Student: The target is an Immunity 53 family protein from Fibrella: MNELQSTLQWISDWFKVNCDGDWEHENQIMIQTISNPGWLLTVDLSDTTLENIEREETFDNSETDWYFYTISEKKFTGSGDLSKLPSLLYAFQENALLSQE

The starting nanobody is: QVQLQESGGGLVQAGGSLRLSCAASGSIGTIHEMGWYRQAPGKLRELVAAIFDVGFTIYADSVKGRFTISRDNAKNTVYLQMNSLKAEDTAVYYCNAIDLGKNSVDEYWGQGTQVTVSS

This is the structural model for those sequences.
């Protein structure tokens, strides 16, 4: 299983661990394209180990090689160019793993 | 339910400057991004510059060093300072915003403002 496949499986398992019959109806992971062009990834973090985290990371090499994310107000929010959906998913996973330590 | 209003377009001689403004109003959630796109006759709409709520900016290569995007978060307003204008900058300039609502991500567009650069 390659790294991206493992990350997607981990994210699925992370979501499942947070399910309690109610949480999954009010909390979503959203992946959407945006006009820049690029990706937007949001993850609702209420009642998870990430809910009180405040963080911001920015990666800017060029107009076609960029991404950033924030964790604030119980939400992970990230954007990047069209090649950066895996980077955003890895960033979310890394932060979630650190929050469990 | 976000409305975008552009202003500041017009006719200018090559080498001149213009400043575009775009104000967002209405039922605003959290504006993740505001940006400027342009479309010349017979051309596709292209990104000019965008600014994200964290202050991160992106620019098209053709305008880098000449154009500067900035944002006043208190006014939900984005600005585009256009210096050293060239004939190829002639286009309709559109404001764009990406708003993070309660359970939605919505993109909004202004009606556009004409910029004409005479050589």

Tutor: Every structure here, and every gain, loss or tie, is computed rather than measured.

Student: Numbering each chain sequentially, the first candidate combines F52I, L100Y and E107L. The binder's F52, in CDR2, rests against target W66 and F68. In CDR3, L100 grazes target L40 and T77, while E107 lies against S35 and hydrogen-bonds to it. How does this compare with the starting design, our reference?

Tutor: It probably underperforms the reference by a wide margin. No reliable bound arrangement emerges, so no single swap can be blamed. The reference stays.

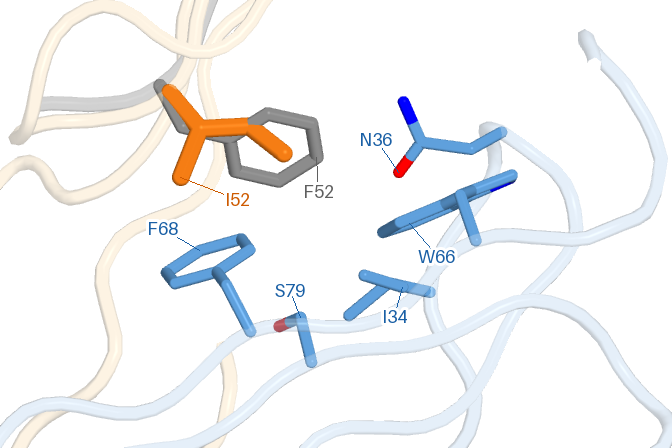
F52I laid onto the earlier design's pose near target W66 and F68, with the old side chain gray, the new one orange and target residues blue. Only one of the repeated predictions is pictured each time, with dashes for its possible hydrogen bonds; the description keeps to bonds found in a majority of the models.

Student: Up, down or flat: what does F52R alone do to binding, replacing the ring that lies on target W66 and F68?

Tutor: Sharply down, in the prediction, and again the model cannot place the binder with confidence. A flexible, charged arginine is probably a poor substitute for a flat, nonpolar ring on this aromatic patch.

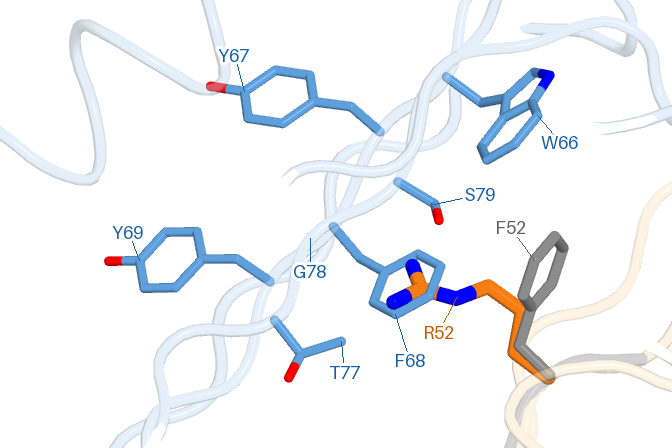
F52R laid onto the earlier design's pose, near target W66, F68 and S79.

Student: The binder's I58, in CDR2, sits against target N36 and W66. Is I58T good or bad for binding?

Tutor: Bad, as modelled. T58 keeps W66 but loses N36, which the binder's L47 picks up. The binder's E107 also loses part of its hold on target S35. Threonine may be too small and polar to fill the space that isoleucine occupies.

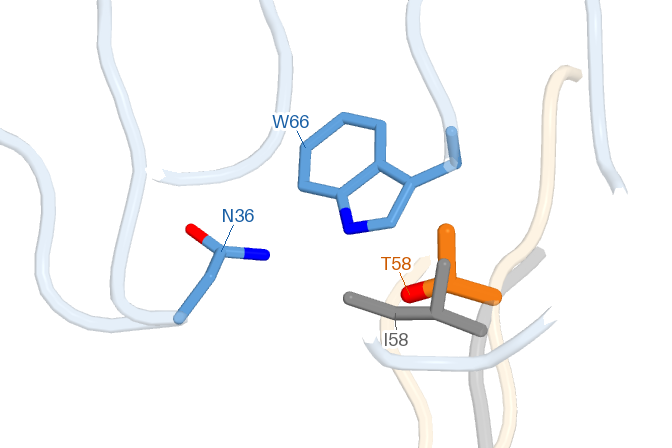
I58T, shown with target N36 and W66.

Student: Next door, the binder's Y59 only brushes target E63. How does Y59L affect the design?

Tutor: It probably matches the reference, and is not kept. Leucine is just as marginal against E63, while the binder's I58 trades contact with target N36 for E63. This side chain seems to contribute little to the interface.

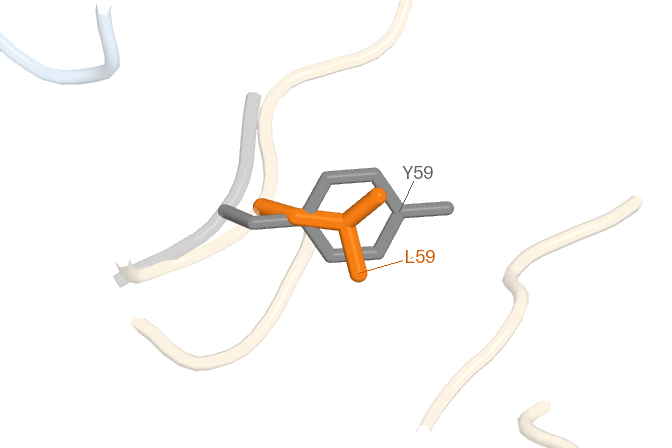
Y59L, with no target residue close enough to be drawn.

Student: Which way does binding move with F52H, at the position touching target W66 and F68?

Tutor: Down is the prediction. H52 holds F68 but loses W66, and the binder's V54 and I58 lose target F68 and N36, respectively. Histidine is flat, but its smaller, more polar ring probably covers the patch less well.

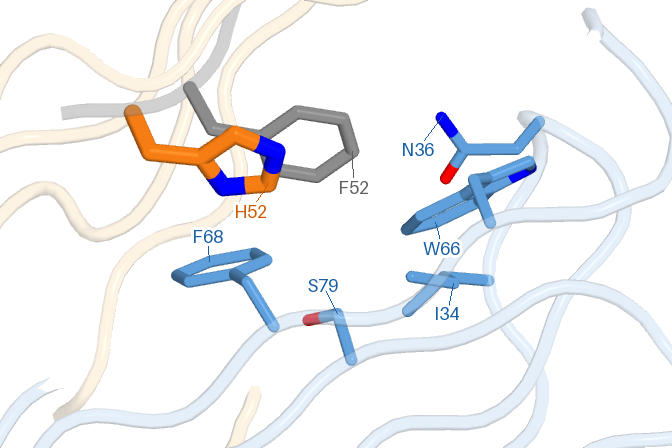
F52H among target I34, N36, W66, F68 and S79.

Student: The binder's V54, also in CDR2, nestles against target E56, F68 and T70. Good or bad: V54I?

Tutor: Good for predicted binding, so this candidate becomes the reference. Isoleucine touches the same residues, and the contacts alone don't explain the gain. Its extra carbon may fill the site more snugly while preserving valine's branched shape.

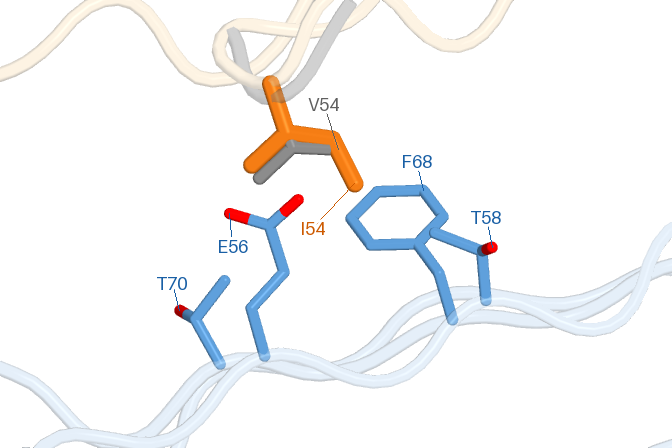
V54I beside target E56, T58, F68 and T70.

Student: Evaluate E107Y against that reference. The binder's glutamate lies on target S35, with hydrogen bonds that include one to the backbone.

Tutor: It probably falls short, and we leave it out. Y107 bonds to the backbone of target T33 and leans on I34 instead. The binder's Y37 gains a hydrogen bond to S35, but its W109 loses touch with that serine. The new contacts apparently don't repay what is given up around S35.

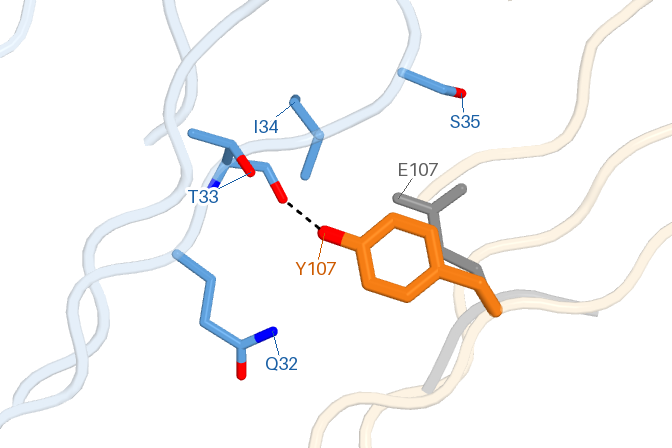
E107Y alongside target Q32, T33, I34 and S35.

Student: Up, down or flat for F52L, which puts leucine where the ring meets target W66 and F68?

Tutor: Far down, by the computation. L52 retains F68 but not W66, and the binder's I58 slips off target N36. Being hydrophobic is apparently not enough here, since leucine lacks the broad face that phenylalanine offers both target rings.

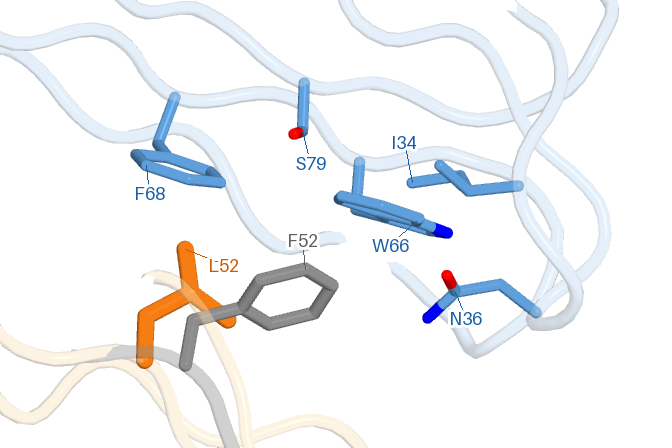
F52L with target W66, F68 and the nearby I34, N36 and S79.

Student: Now H32Y, I58L and E107Y come together. The binder's H32, in CDR1, touches target L40 and F68 and hydrogen-bonds to S79. Its I58 contacts N36 and W66, and its E107 bonds to S35. Is the combination good or bad?

Tutor: Good, according to the prediction, and all three swaps enter the reference. Y32 keeps histidine's contacts and adds packing against target T77 and S79. L58 preserves N36 and W66, while Y107 again finds T33 and I34. Elsewhere, the binder's F52 reaches target I34, and its Y37 and N96 hydrogen-bond to S35.

The larger ring at 32 is a plausible contributor, but the credit can't be assigned. E107Y is unfavorable alone, so it may be helped by its companions or simply outweighed by them.

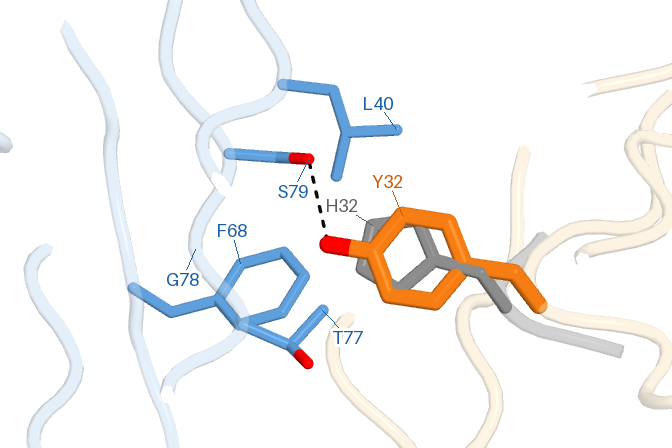
H32Y against target L40, F68, T77 and S79.

Student: How does Y32S compare, given that the binder's tyrosine covers target L40, F68, T77 and S79 and hydrogen-bonds to the last?

Tutor: It probably does much worse than the reference. S32 makes no lasting contact with the target, and the binder's F52 and N96 lose their links to I34 and S35. Serine has a hydroxyl too, but likely needs the ring's reach to deliver it, and it offers little surface for packing.

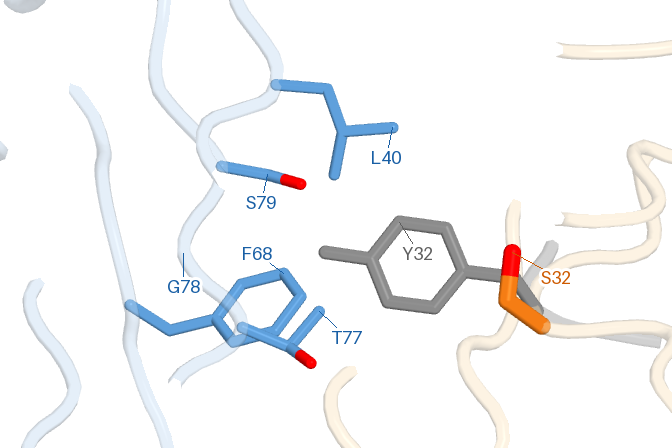
Y32S near target L40, F68, T77 and S79.

Student: Take E33F, K102N and Y107K together. The binder's E33, in CDR1, hydrogen-bonds to target N36. In CDR3, K102 skims target E26 and K75, and Y107 engages I34 and the T33 backbone. Does binding go up, down or stay flat?

Tutor: Steeply down, as predicted, with no trustworthy pose to inspect. Phenylalanine cannot replace glutamate's side-chain hydrogen bond, and lysine lacks tyrosine's ring. Either could matter, but the three swaps can't be separated.

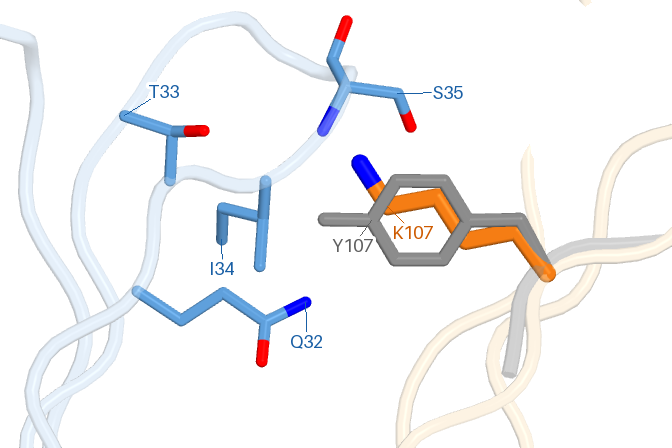
Y107K laid onto the earlier design's pose, near target Q32, T33, I34 and S35.

Student: Is I54Y good or bad? The binder's isoleucine currently contacts target E56, F68 and T70.

Tutor: The model says bad. Y54 keeps only T70, giving up E56 and F68. Taken with valine and isoleucine, this suggests a site suited to a compact, branched side chain, where a long ring cannot settle.

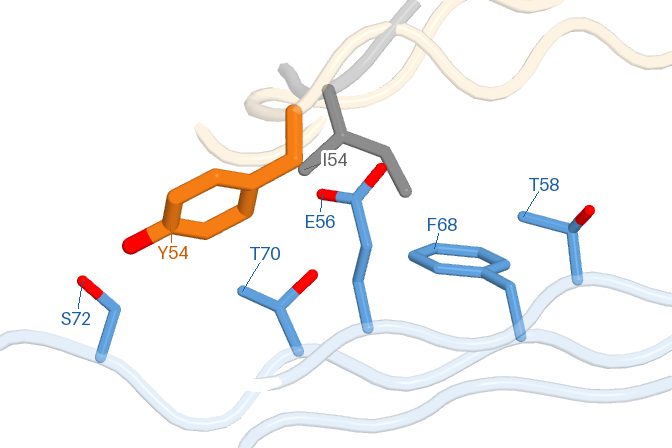
I54Y with target E56, F68, T70 and S72.

Student: Assess Y32T, G101Q and V105D as a set. The binder's Y32 lies across target L40, F68, T77 and S79. In CDR3, G101 has no consistent partner, and V105 presses on target M30, Q32 and L40.

Tutor: It probably trails the reference by a long way. T32 only grazes L40, D105 scarcely reaches Q32, and Q101 finds no steady partner either. Shrinking position 32 echoes the serine result, and a charge at 105 seems ill suited to methionine and leucine neighbors. How the loss divides among the swaps is unknown.

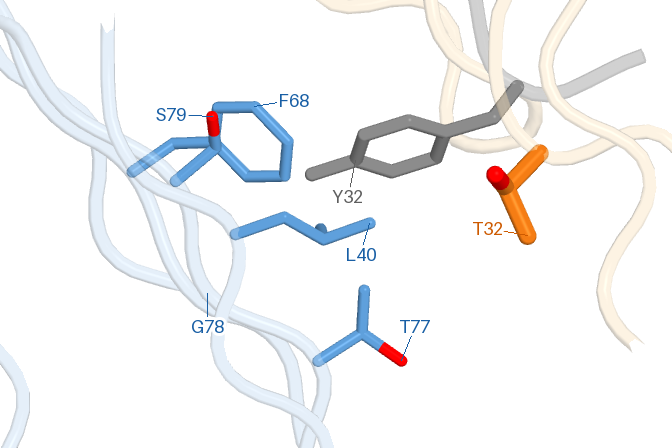
Y32T near target L40, F68, T77 and S79.

Student: Up, down or flat with Y59F, where the binder's tyrosine is just within reach of target E63?

Tutor: Essentially flat in the prediction, so tyrosine stays. F59 makes the same faint contact. Together with Y59L, this suggests that neither the hydroxyl nor the ring matters much here.

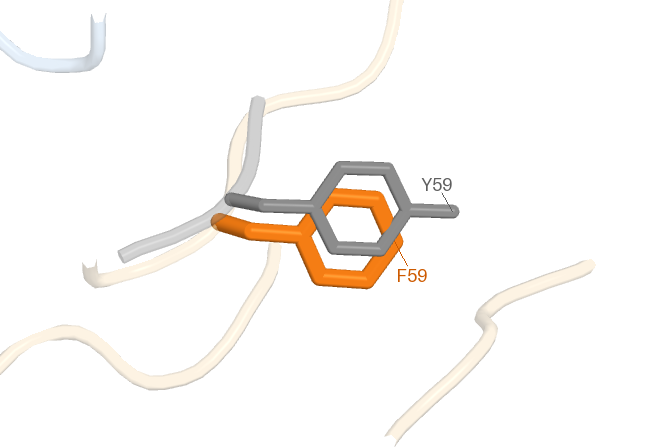
Y59F, with no target residue near enough to appear.

Student: The binder's I98, in CDR3, sits on target I34. Good or bad for binding: I98L?

Tutor: Good, as computed, and it joins the reference. L98 itself touches target Q32, I34 and L40 only lightly, so its own contacts don't explain the improvement. Farther away, the binder's K64 forms a salt bridge with target E63, Y59 replaces D61 in making a backbone hydrogen bond to E63, and L47 meets N36. The binder's I54 loses T70, and its Y37 no longer packs against S35. The differently branched side chain may let the whole nanobody settle at a more favorable angle.

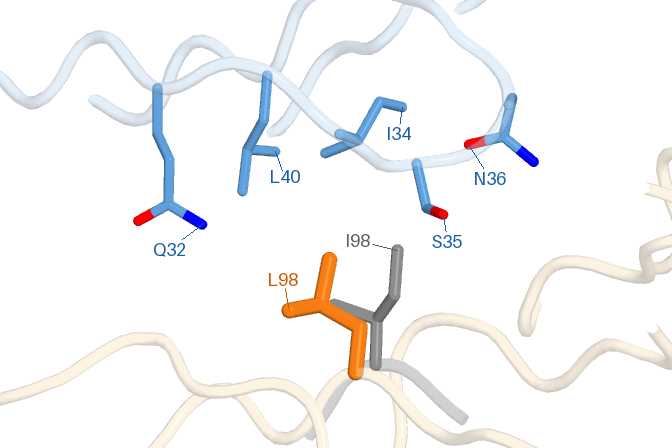
I98L among target Q32, I34, S35, N36 and L40.

Student: The binder's F52 now touches target I34 as well as W66 and F68. How does F52M measure up?

Tutor: It probably performs far below the reference. M52 keeps only F68. The binder's K64 loses its salt bridge, and its D61 sits close to the like-charged target E63. Methionine's flexible chain seems no better than leucine at standing in for the ring.

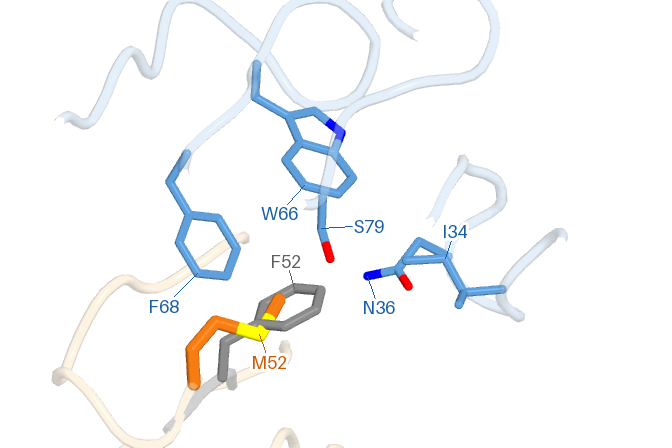
F52M beside target I34, W66 and F68.

Student: And is F52Y up, down or flat, adding a hydroxyl to the ring that contacts target I34, W66 and F68?

Tutor: Down, the model predicts. Y52 gains a hydrogen bond to target N36 and keeps F68, but loses I34 and W66. The salt bridge from the binder's K64 goes too. Accommodating the hydroxyl may draw the ring out of position. Still, tyrosine and histidine cost less than leucine, methionine or arginine, consistent with a preference for a flat ring.

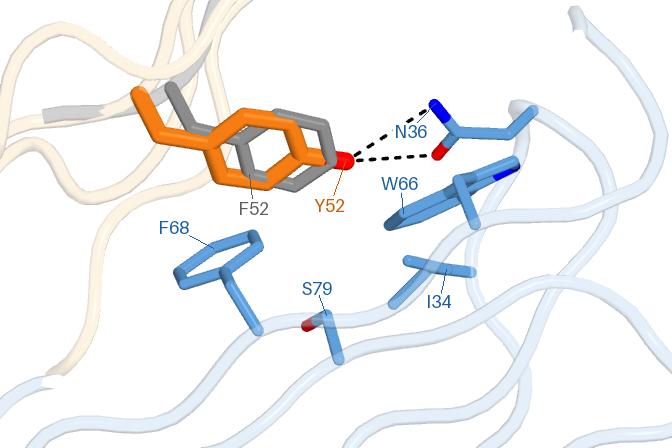
F52Y among target I34, N36, W66 and F68.

Student: Which design comes out best overall?

Tutor: The one carrying H32Y, V54I, I58L, I98L and E107Y. It is predicted to bind far better than the start, with a confidently modelled interface.

Its sequence is: QVQLQESGGGLVQAGGSLRLSCAASGSIGTIYEMGWYRQAPGKLRELVAAIFDIGFTLYADSVKGRFTISRDNAKNTVYLQMNSLKAEDTAVYYCNALDLGKNSVDYYWGQGTQVTVSS

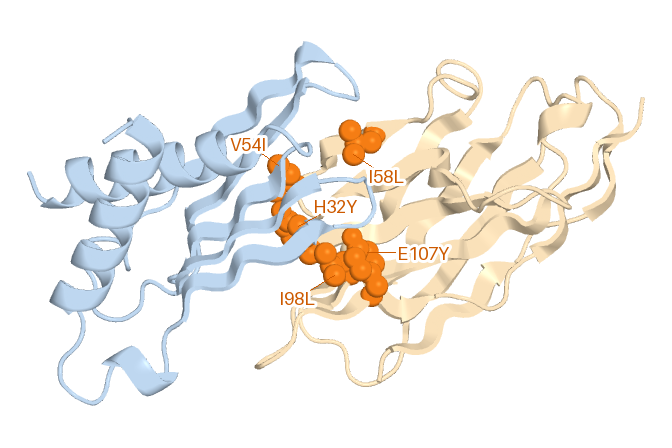
The whole final complex, with the target pale blue, the binder pale orange and the side chains that differ from the start as orange spheres.

Student: What does this target want from a binder?

Tutor: The predictions favor nonpolar cover over the target's strand surface around W66 and F68. Phenylalanine at binder position 52 beats every replacement tried, and the binder's F56, never varied, lies on the same rings. Around them, the models favor a large aromatic at 32, with tyrosine reaching target S79, a compact isoleucine at 54, and leucine or isoleucine at 58. Leucine is preferred at 98, perhaps indirectly, while 59 tolerates both alternatives tried.

Polar contacts complete the modelled interface: binder E33 with target N36, Y37 with S35, and K64 with E63. The binder's Y107 ends up on target I34 and S35, though it is supported only in combination.

The predictions argue against replacing F52, shrinking 32, or putting tyrosine at 54 or threonine at 58. Removing E33 or placing a charge at 105 is also suspect, but that evidence comes only from combined swaps.